# Designing a minibinder for an ANTAR domain-containing protein

Target, an ANTAR domain-containing protein from Actinomycetes: MSSLRVAQILASVAGDVSATTTLPQRLVDACADALPVSGAGIALMTDAGPAGTVAVTDRVASLMEDLQFTLGEGPCVDSSLWGRPVLEPDLATTGPARWPGFSAGALEAGIGAVFALPLRVGGIRLGVLDLYRDQPGALTSLELTEALAHADAATAILLHLQARTPANGAGAGLIPVVEDHATVHQATGIVSVHADVTLTEALGLLRARAFAADRPIVALAHDVVAGLVHFTNGGGEIDNG

Starting binder: SDDEIAELIELILILLLIEVMEILEKRIKAISSDSSTDDDDDEDKSEKKSKIDKTLLKIMIKLLKKIRKIMKQ

A model of the two together, with the target as the first chain:
Amino acid sequence: MSSLRVAQILASVAGDVSATTTLPQRLVDACADALPVSGAGIALMTDAGPAGTVAVTDRVASLMEDLQFTLGEGPCVDSSLWGRPVLEPDLATTGPARWPGFSAGALEAGIGAVFALPLRVGGIRLGVLDLYRDQPGALTSLELTEALAHADAATAILLHLQARTPANGAGAGLIPVVEDHATVHQATGIVSVHADVTLTEALGLLRARAFAADRPIVALAHDVVAGLVHFTNGGGEIDNG
Amino acid sequence: SDDEIAELIELILILLLIEVMEILEKRIKAISSDSSTDDDDDEDKSEKKSKIDKTLLKIMIKLLKKIRKIMKQ
Repeated sequence: MSSLRVAQILASVAGDVSATTTLPQRLVDACADALPVSGAGIALMTDAGPAGTVAVTDRVASLMEDLQFTLGEGPCVDSSLWGRPVLEPDLATTGPARWPGFSAGALEAGIGAVFALPLRVGGIRLGVLDLYRDQPGALTSLELTEALAHADAATAILLHLQARTPANGAGAGLIPVVEDHATVHQATGIVSVHADVTLTEALGLLRARAFAADRPIVALAHDVVAGLVHFTNGGGEIDNG
Repeated sequence: SDDEIAELIELILILLLIEVMEILEKRIKAISSDSSTDDDDDEDKSEKKSKIDKTLLKIMIKLLKKIRKIMKQ
């Protein structure tokens, strides 16, 4: 029965003739319409952690994903690590103990509940479907079943995009997300040289600066690569206009 | 619309292939459990399972690429 529902979801989003939206975008929009949630997002995951955001319904969903990518912490990260849904129906009450950095940013943005559903094939992590509500409240059993059907549809969509990758490139069907990951690696290399630290330390500096500045790490990485932000010994930021 | 039909067929095929992969993974895990009672093997079994899953996923992706080429003709 869940396989039939997943096929129905795929048929509805694949049949949309709108030329301006991608399959992942149509899925998160459909998911948010089908469930009593305020928004949704799809994040890519690798063995090294979050790799970037594939689609989001709105600005708050985008912030939810960016926080987890920047911090390397949150319901999305835990869901991917454990391969199980992570359900936080009352973020203000129990979230700070679980994810101190994520919860602080998410609560400030008006998020009251978060539900992270893994996108995986067997033991292979592809990503996470993140749902949020602006009010506390659990998903019912039926609502969770519907959310899991949307997660399975999202998994099929990610594999579909991966299958469009040319033989010489991994992840080309998800090129925007792969390019963002590459930009963070480029910025890390630049920071390592300029701050005279290891690559691991440089990534830590980049994450710490992004968190302190309340910026997505990808945005900071673009500025570093563009020469607009520098890291020196002592961690100072220098803008180059 | 031919591109839309091909897209839907590929998505449905992917659902079927995911189901097959999960069945194969469970079968391999069951065989490994029957032959081992050593507690110190858990990490080795997890690594074997992950390698098998990665191999199966690569085969699935290659098959999907080939099917897509046939469908475009």

Every structure and binding outcome here is a prediction, with no experimental measurement behind it.

## 1. Positions 4 and 65

Problem: The binder gets alanine in place of Glu4, which grazes target Val17, and arginine in place of Lys65, which rests on target Ala163. Keep or toss?

Solution: Keep; predicted binding improves, making this the current lead. Ala4 only brushes target Ala14, while Arg65 retains Ala163, reaches target Ala167 and hydrogen-bonds to the backbone of target Gln162. That bond may explain the gain, though neither substitution is tested alone.

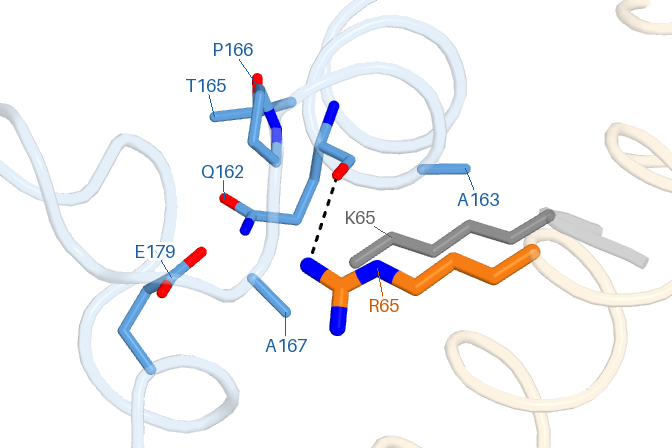
Arginine (orange) in place of binder Lys65 (gray), with target residues including Gln162, Ala163 and Ala167 in blue. In every panel, a dashed line is a polar contact in that particular model; the text goes by what most predictions agree on, which may be fewer bonds.

## 2. Positions 8 and 64

Problem: Next come arginine in place of Leu8, which lies against target Leu10, Ala11 and Ala14, and threonine in place of Leu64, which meets target Ala163. Would dropping this design mean missing a better binder?

Solution: No; predicted binding declines sharply, and no reliable bound arrangement emerges. Charged or polar groups probably suit these nonpolar patches poorly, but either substitution could be responsible.

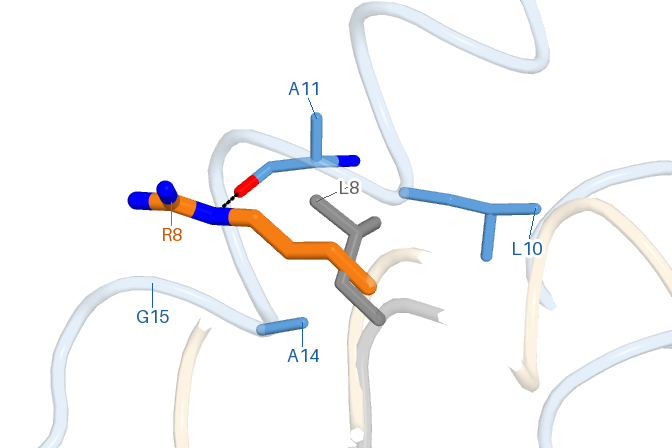
Arginine in place of binder Leu8, with target Leu10, Ala11 and Ala14.

## 3. Position 57

Problem: Binder Leu57, on the second helix, touches target Ile124 and Val178. What does tyrosine in its place do to binding?

Solution: It enhances predicted binding and joins the current lead. Tyr57 lies against target Ile124, Leu126 and Leu159, so the broad ring likely covers this hydrophobic patch more fully. Nearby, binder Met60 takes over from Met21 in contacting target Val121.

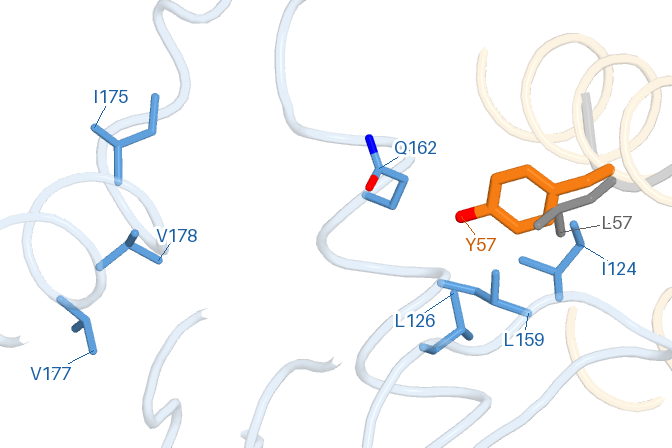
Tyrosine in place of binder Leu57, with target Ile124, Leu126 and Leu159.

## 4. Position 15

Problem: Binder Leu15, on the first helix, sits among target Val6, Leu10 and Ala156. Would tyrosine in its place be worth keeping?

Solution: No, modelled binding declines. Tyr15 retains Val6 but trades Leu10 and Ala156 for the target's polar Ser3 and Asp152, suggesting that the ring is too large for leucine's niche. Binder Ile18 gains contacts, while Arg65 loses its bond to target Gln162.

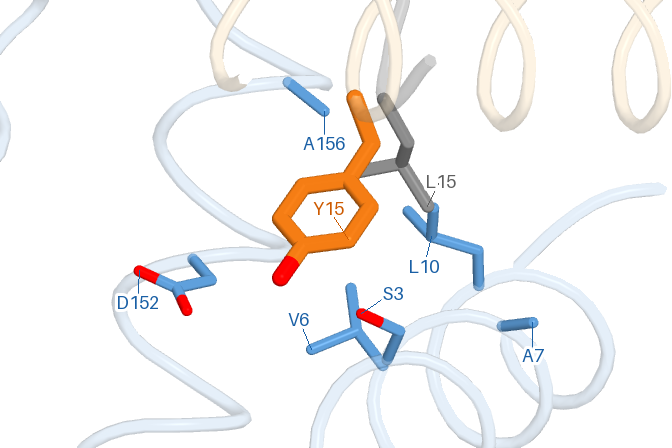
Tyrosine in place of binder Leu15, with target Ser3, Val6, Leu10 and Asp152.

## 5. Positions 11 and 19

Problem: Consider alanine in place of Leu11, which nestles among target Leu10, Ala156, Ile157 and His160, with aspartate in place of Glu19, which skims target Ser3. Keep or toss?

Solution: Toss; computed binding is far worse, and the binder cannot be placed with confidence. Alanine probably leaves a hydrophobic hollow unfilled, although Asp19 may contribute.

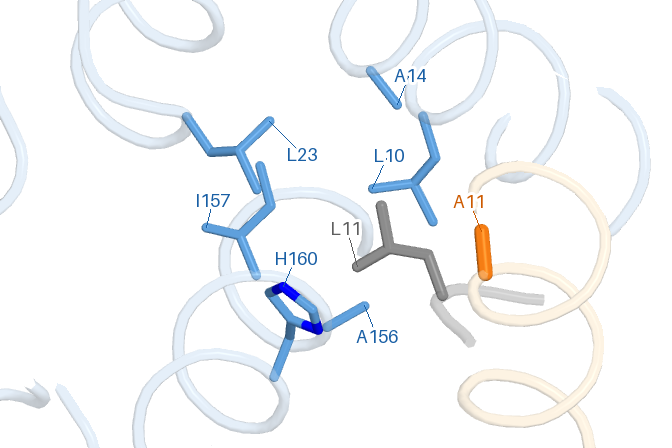
Alanine in place of binder Leu11, with target Leu10, Ala156, Ile157 and His160.

## 6. Positions 7 and 22

Problem: This design has aspartate in place of Glu7, which leans on target Leu23, and leucine in place of Glu22, which hardly reaches target Gly122. If we skip it, do we miss a better binder?

Solution: No, it is predicted to bind about the same, so the current lead stands. Asp7 merely grazes target Leu23 and His160, as Leu22 does target Val121 and Gly122. Some contacts elsewhere slip without evident cost. Both positions seem peripheral.

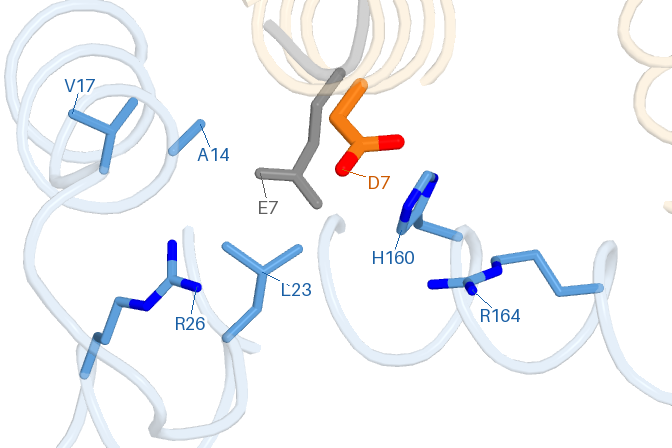
Aspartate in place of binder Glu7, with target Leu23, Arg26 and His160.

## 7. Position 65

Problem: Binder Arg65 now hydrogen-bonds to the target backbone at Gln162, Ala163 and Thr165. What does asparagine in its place do?

Solution: It leaves predicted binding essentially unchanged, and arginine stays. The shorter Asn65 loses those bonds and only brushes Ala163. Target Gln162 loses contact with binder Ile61 but gains a hydrogen bond from binder Tyr57. Perhaps that compensates, or perhaps arginine's bonds are worth little in competition with water.

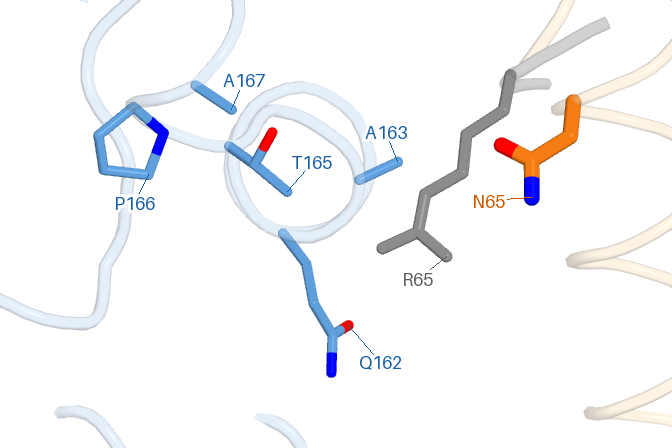
Asparagine in place of binder Arg65, with target Gln162, Ala163 and Thr165.

## 8. Position 53

Problem: Binder Asp53 sits against target Gly123 and Ile124. Would serine in its place be worth adopting?

Solution: Yes, predicted binding improves, and Ser53 enters the current lead. It touches the same residues, while binder Met21 regains target Val121 and binder Glu22 hydrogen-bonds to the backbone of target Gly122. A small, uncharged side chain may let this target turn settle against the binder.

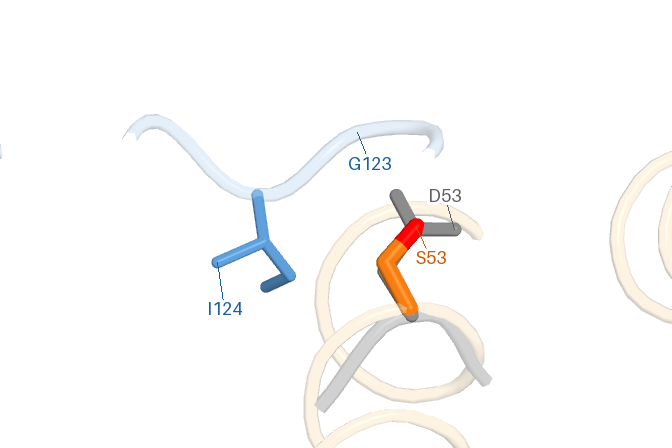
Serine in place of binder Asp53, with target Gly123 and Ile124.

## 9. Positions 25 and 53

Problem: Take methionine in place of Glu25, which touches target Gly122 and hydrogen-bonds to the Gly123 backbone, plus histidine in place of Ser53, which meets target Gly123 and Ile124. Keep or toss?

Solution: Toss; modelled binding worsens. Met25 still touches Gly122 but loses the bond, His53 retains only Ile124, and binder Ile18 shifts from target Val121 to Ala156. The missing bond, histidine's bulk or both could be the cause.

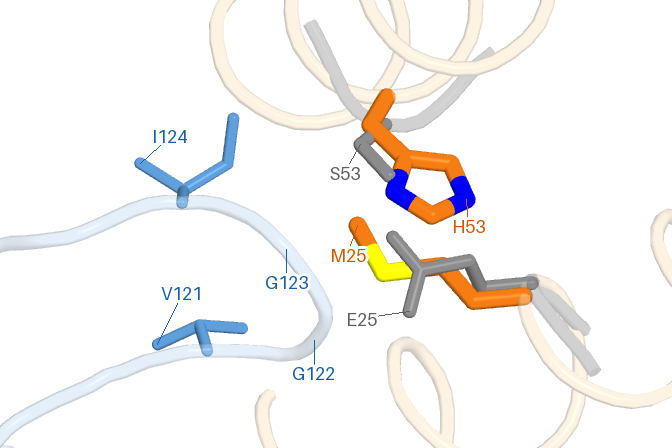
Histidine in place of binder Ser53 and methionine in place of Glu25, with target Val121 through Ile124.

## 10. Positions 11 and 15

Problem: Binder Leu11 and Leu15 share target Leu10 and Ala156; the former also meets target Ile157 and His160, the latter Val6. Would we miss a better binder by passing over glutamate in place of Leu11 with isoleucine in place of Leu15?

Solution: No; predicted binding falls steeply, leaving no trustworthy complex to inspect. Burying glutamate's charge among hydrophobic residues is the likeliest cause, though isoleucine's different branching may also matter.

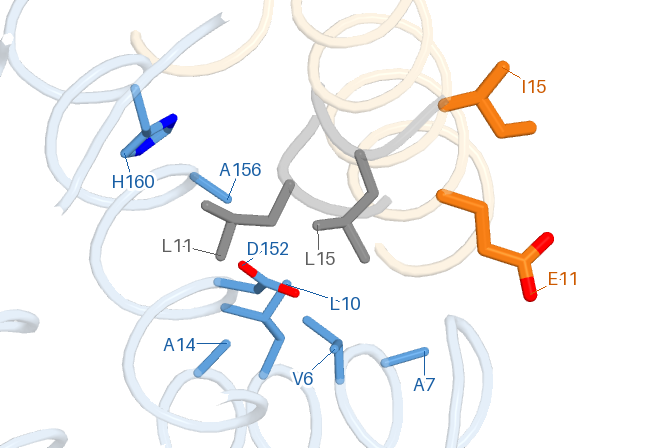
Glutamate in place of binder Leu11 and isoleucine in place of Leu15, laid onto the earlier design's pose, with target Val6, Leu10, Ala156 and His160.

## 11. Positions 21 and 63

Problem: Binder Met21 contacts target Val121, while binder Leu63 has no lasting partner on the target. What happens with phenylalanine in place of Met21 and isoleucine in place of Leu63?

Solution: Computed binding improves, and both join the current lead. Phe21 holds Val121 and Ile63 stays off the interface, while binder Leu15 and Met60 lose target Ala156 and Val121, respectively. A rigid ring may cover valine better than flexible methionine does, but the contacts do not settle which substitution helps.

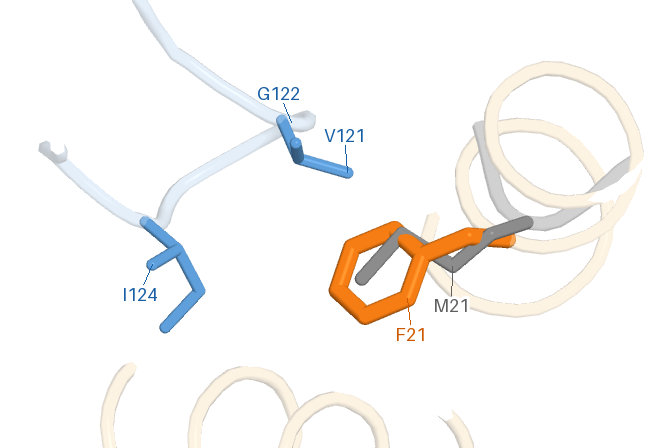
Phenylalanine in place of binder Met21, with target Val121, Gly122 and Ile124.

## 12. Positions 17 and 53

Problem: Suppose we put alanine in place of Leu17, which makes no consistent target contact, and glutamate in place of Ser53, which now rests on target Ile124. Is the pair worth keeping?

Solution: No, predicted binding declines. Ala17 remains off the interface, and Glu53 only skims target Gly123 and Ile124. A long, charged side chain plausibly fits this turn poorly, though losing Leu17 could affect the binder's own packing.

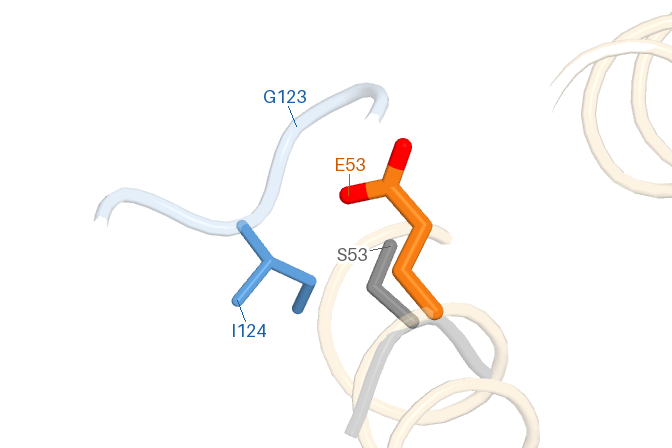
Glutamate in place of binder Ser53, with target Gly123 and Ile124.

## 13. Positions 53 and 61

Problem: Now glutamate in place of Ser53, beside target Ile124, comes with leucine in place of Ile61, which contacts target Gln162. Keep or toss?

Solution: Toss; predicted binding is much worse. Glu53 again scarcely meets the turn, Leu61 retains Gln162, and binder Leu15 and Phe21 even gain contacts. Suspicion falls on the recurring glutamate, but it is never tested alone, and the contacts do not explain so large a loss.

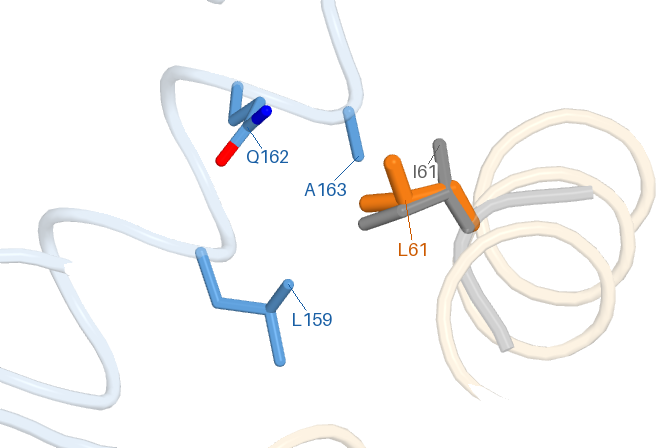
Leucine in place of binder Ile61, with target Leu159, Gln162 and Ala163.

## 14. Position 14

Problem: Binder Ile14 lies across target Ala156, Leu159 and His160. If we set aside threonine in its place, do we miss a better binder?

Solution: No, expected binding is about the same, and isoleucine stays. Thr14 keeps Ala156 and Leu159 but loses His160, whose hydrogen bond with binder Glu10 also disappears amid other gains and losses. Threonine branches as isoleucine does, which may preserve enough of the fit.

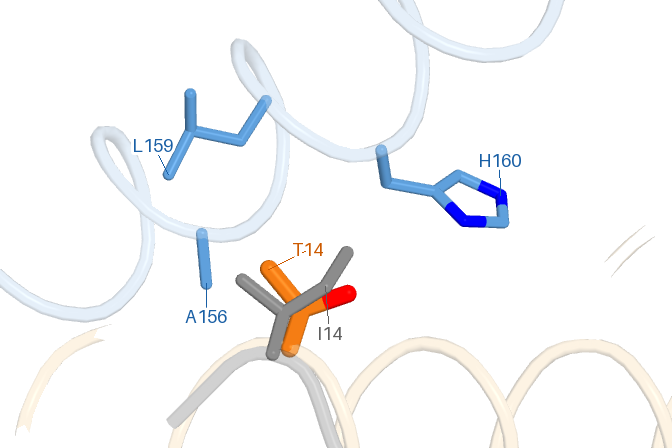
Threonine in place of binder Ile14, with target Ala156, Leu159 and His160.

## 15. Position 15

Problem: In the current lead, binder Leu15 touches target Val6 and Leu10. Would tyrosine in its place be worth adopting in this setting?

Solution: No, modelled binding declines. Tyr15 again leaves Leu10 for target Ser3 and Asp152 while keeping Val6, and binder Leu11 loses target Ala156. The same result in two backgrounds suggests a local mismatch of size and polarity.

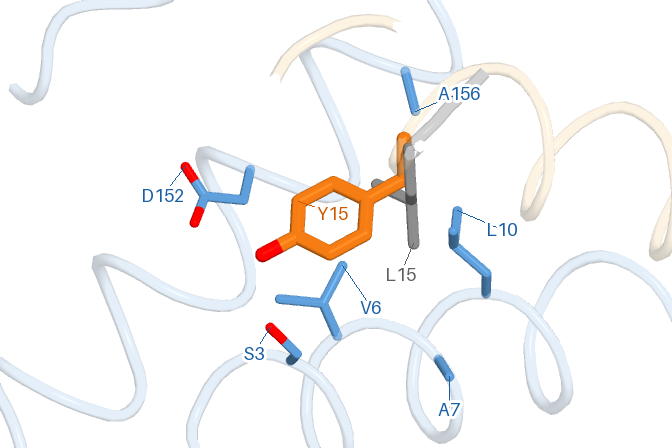
Tyrosine in place of binder Leu15, with target Ser3, Val6, Leu10 and Asp152.

## What this target wants

The best design is design 11, carrying Ala4, Phe21, Ser53, Tyr57, Ile63 and Arg65. It is predicted to bind far better than the starting binder, with a confidently modelled interface.

Its sequence: SDDAIAELIELILILLLIEVFEILEKRIKAISSDSSTDDDDDEDKSEKKSKISKTLYKIMIKILRKIRKIMKQ

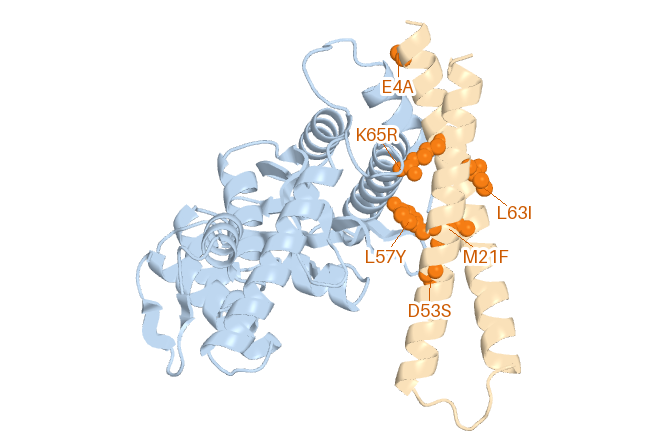
The final complex, with the target pale blue, the binder pale orange and side chains that differ from the start as orange spheres.

On the binder's first helix, the predictions favor leucines at 8, 11 and 15, covering the hydrophobic surface around target Leu10. Further along, binder Ile18 and Phe21 meet target Val121, and binder Glu22 and Glu25 hydrogen-bond to the target backbone at Gly122 and Gly123.

On the second helix, they favor a small, neutral serine at 53 and an aromatic tyrosine at 57 spanning target Ile124, Leu126 and Leu159, each supported by a single substitution. Binder positions 7, 14, 22 and 65 tolerate the alternatives tried, so a visible contact is not always a necessary one.

The predictions argue against tyrosine at binder position 15. Less certainly, since these substitutions come in pairs, they disfavor shrinking or charging Leu11, making Leu8 and Leu64 polar, removing the hydrogen bond of Glu25, and placing a bulky side chain at 53.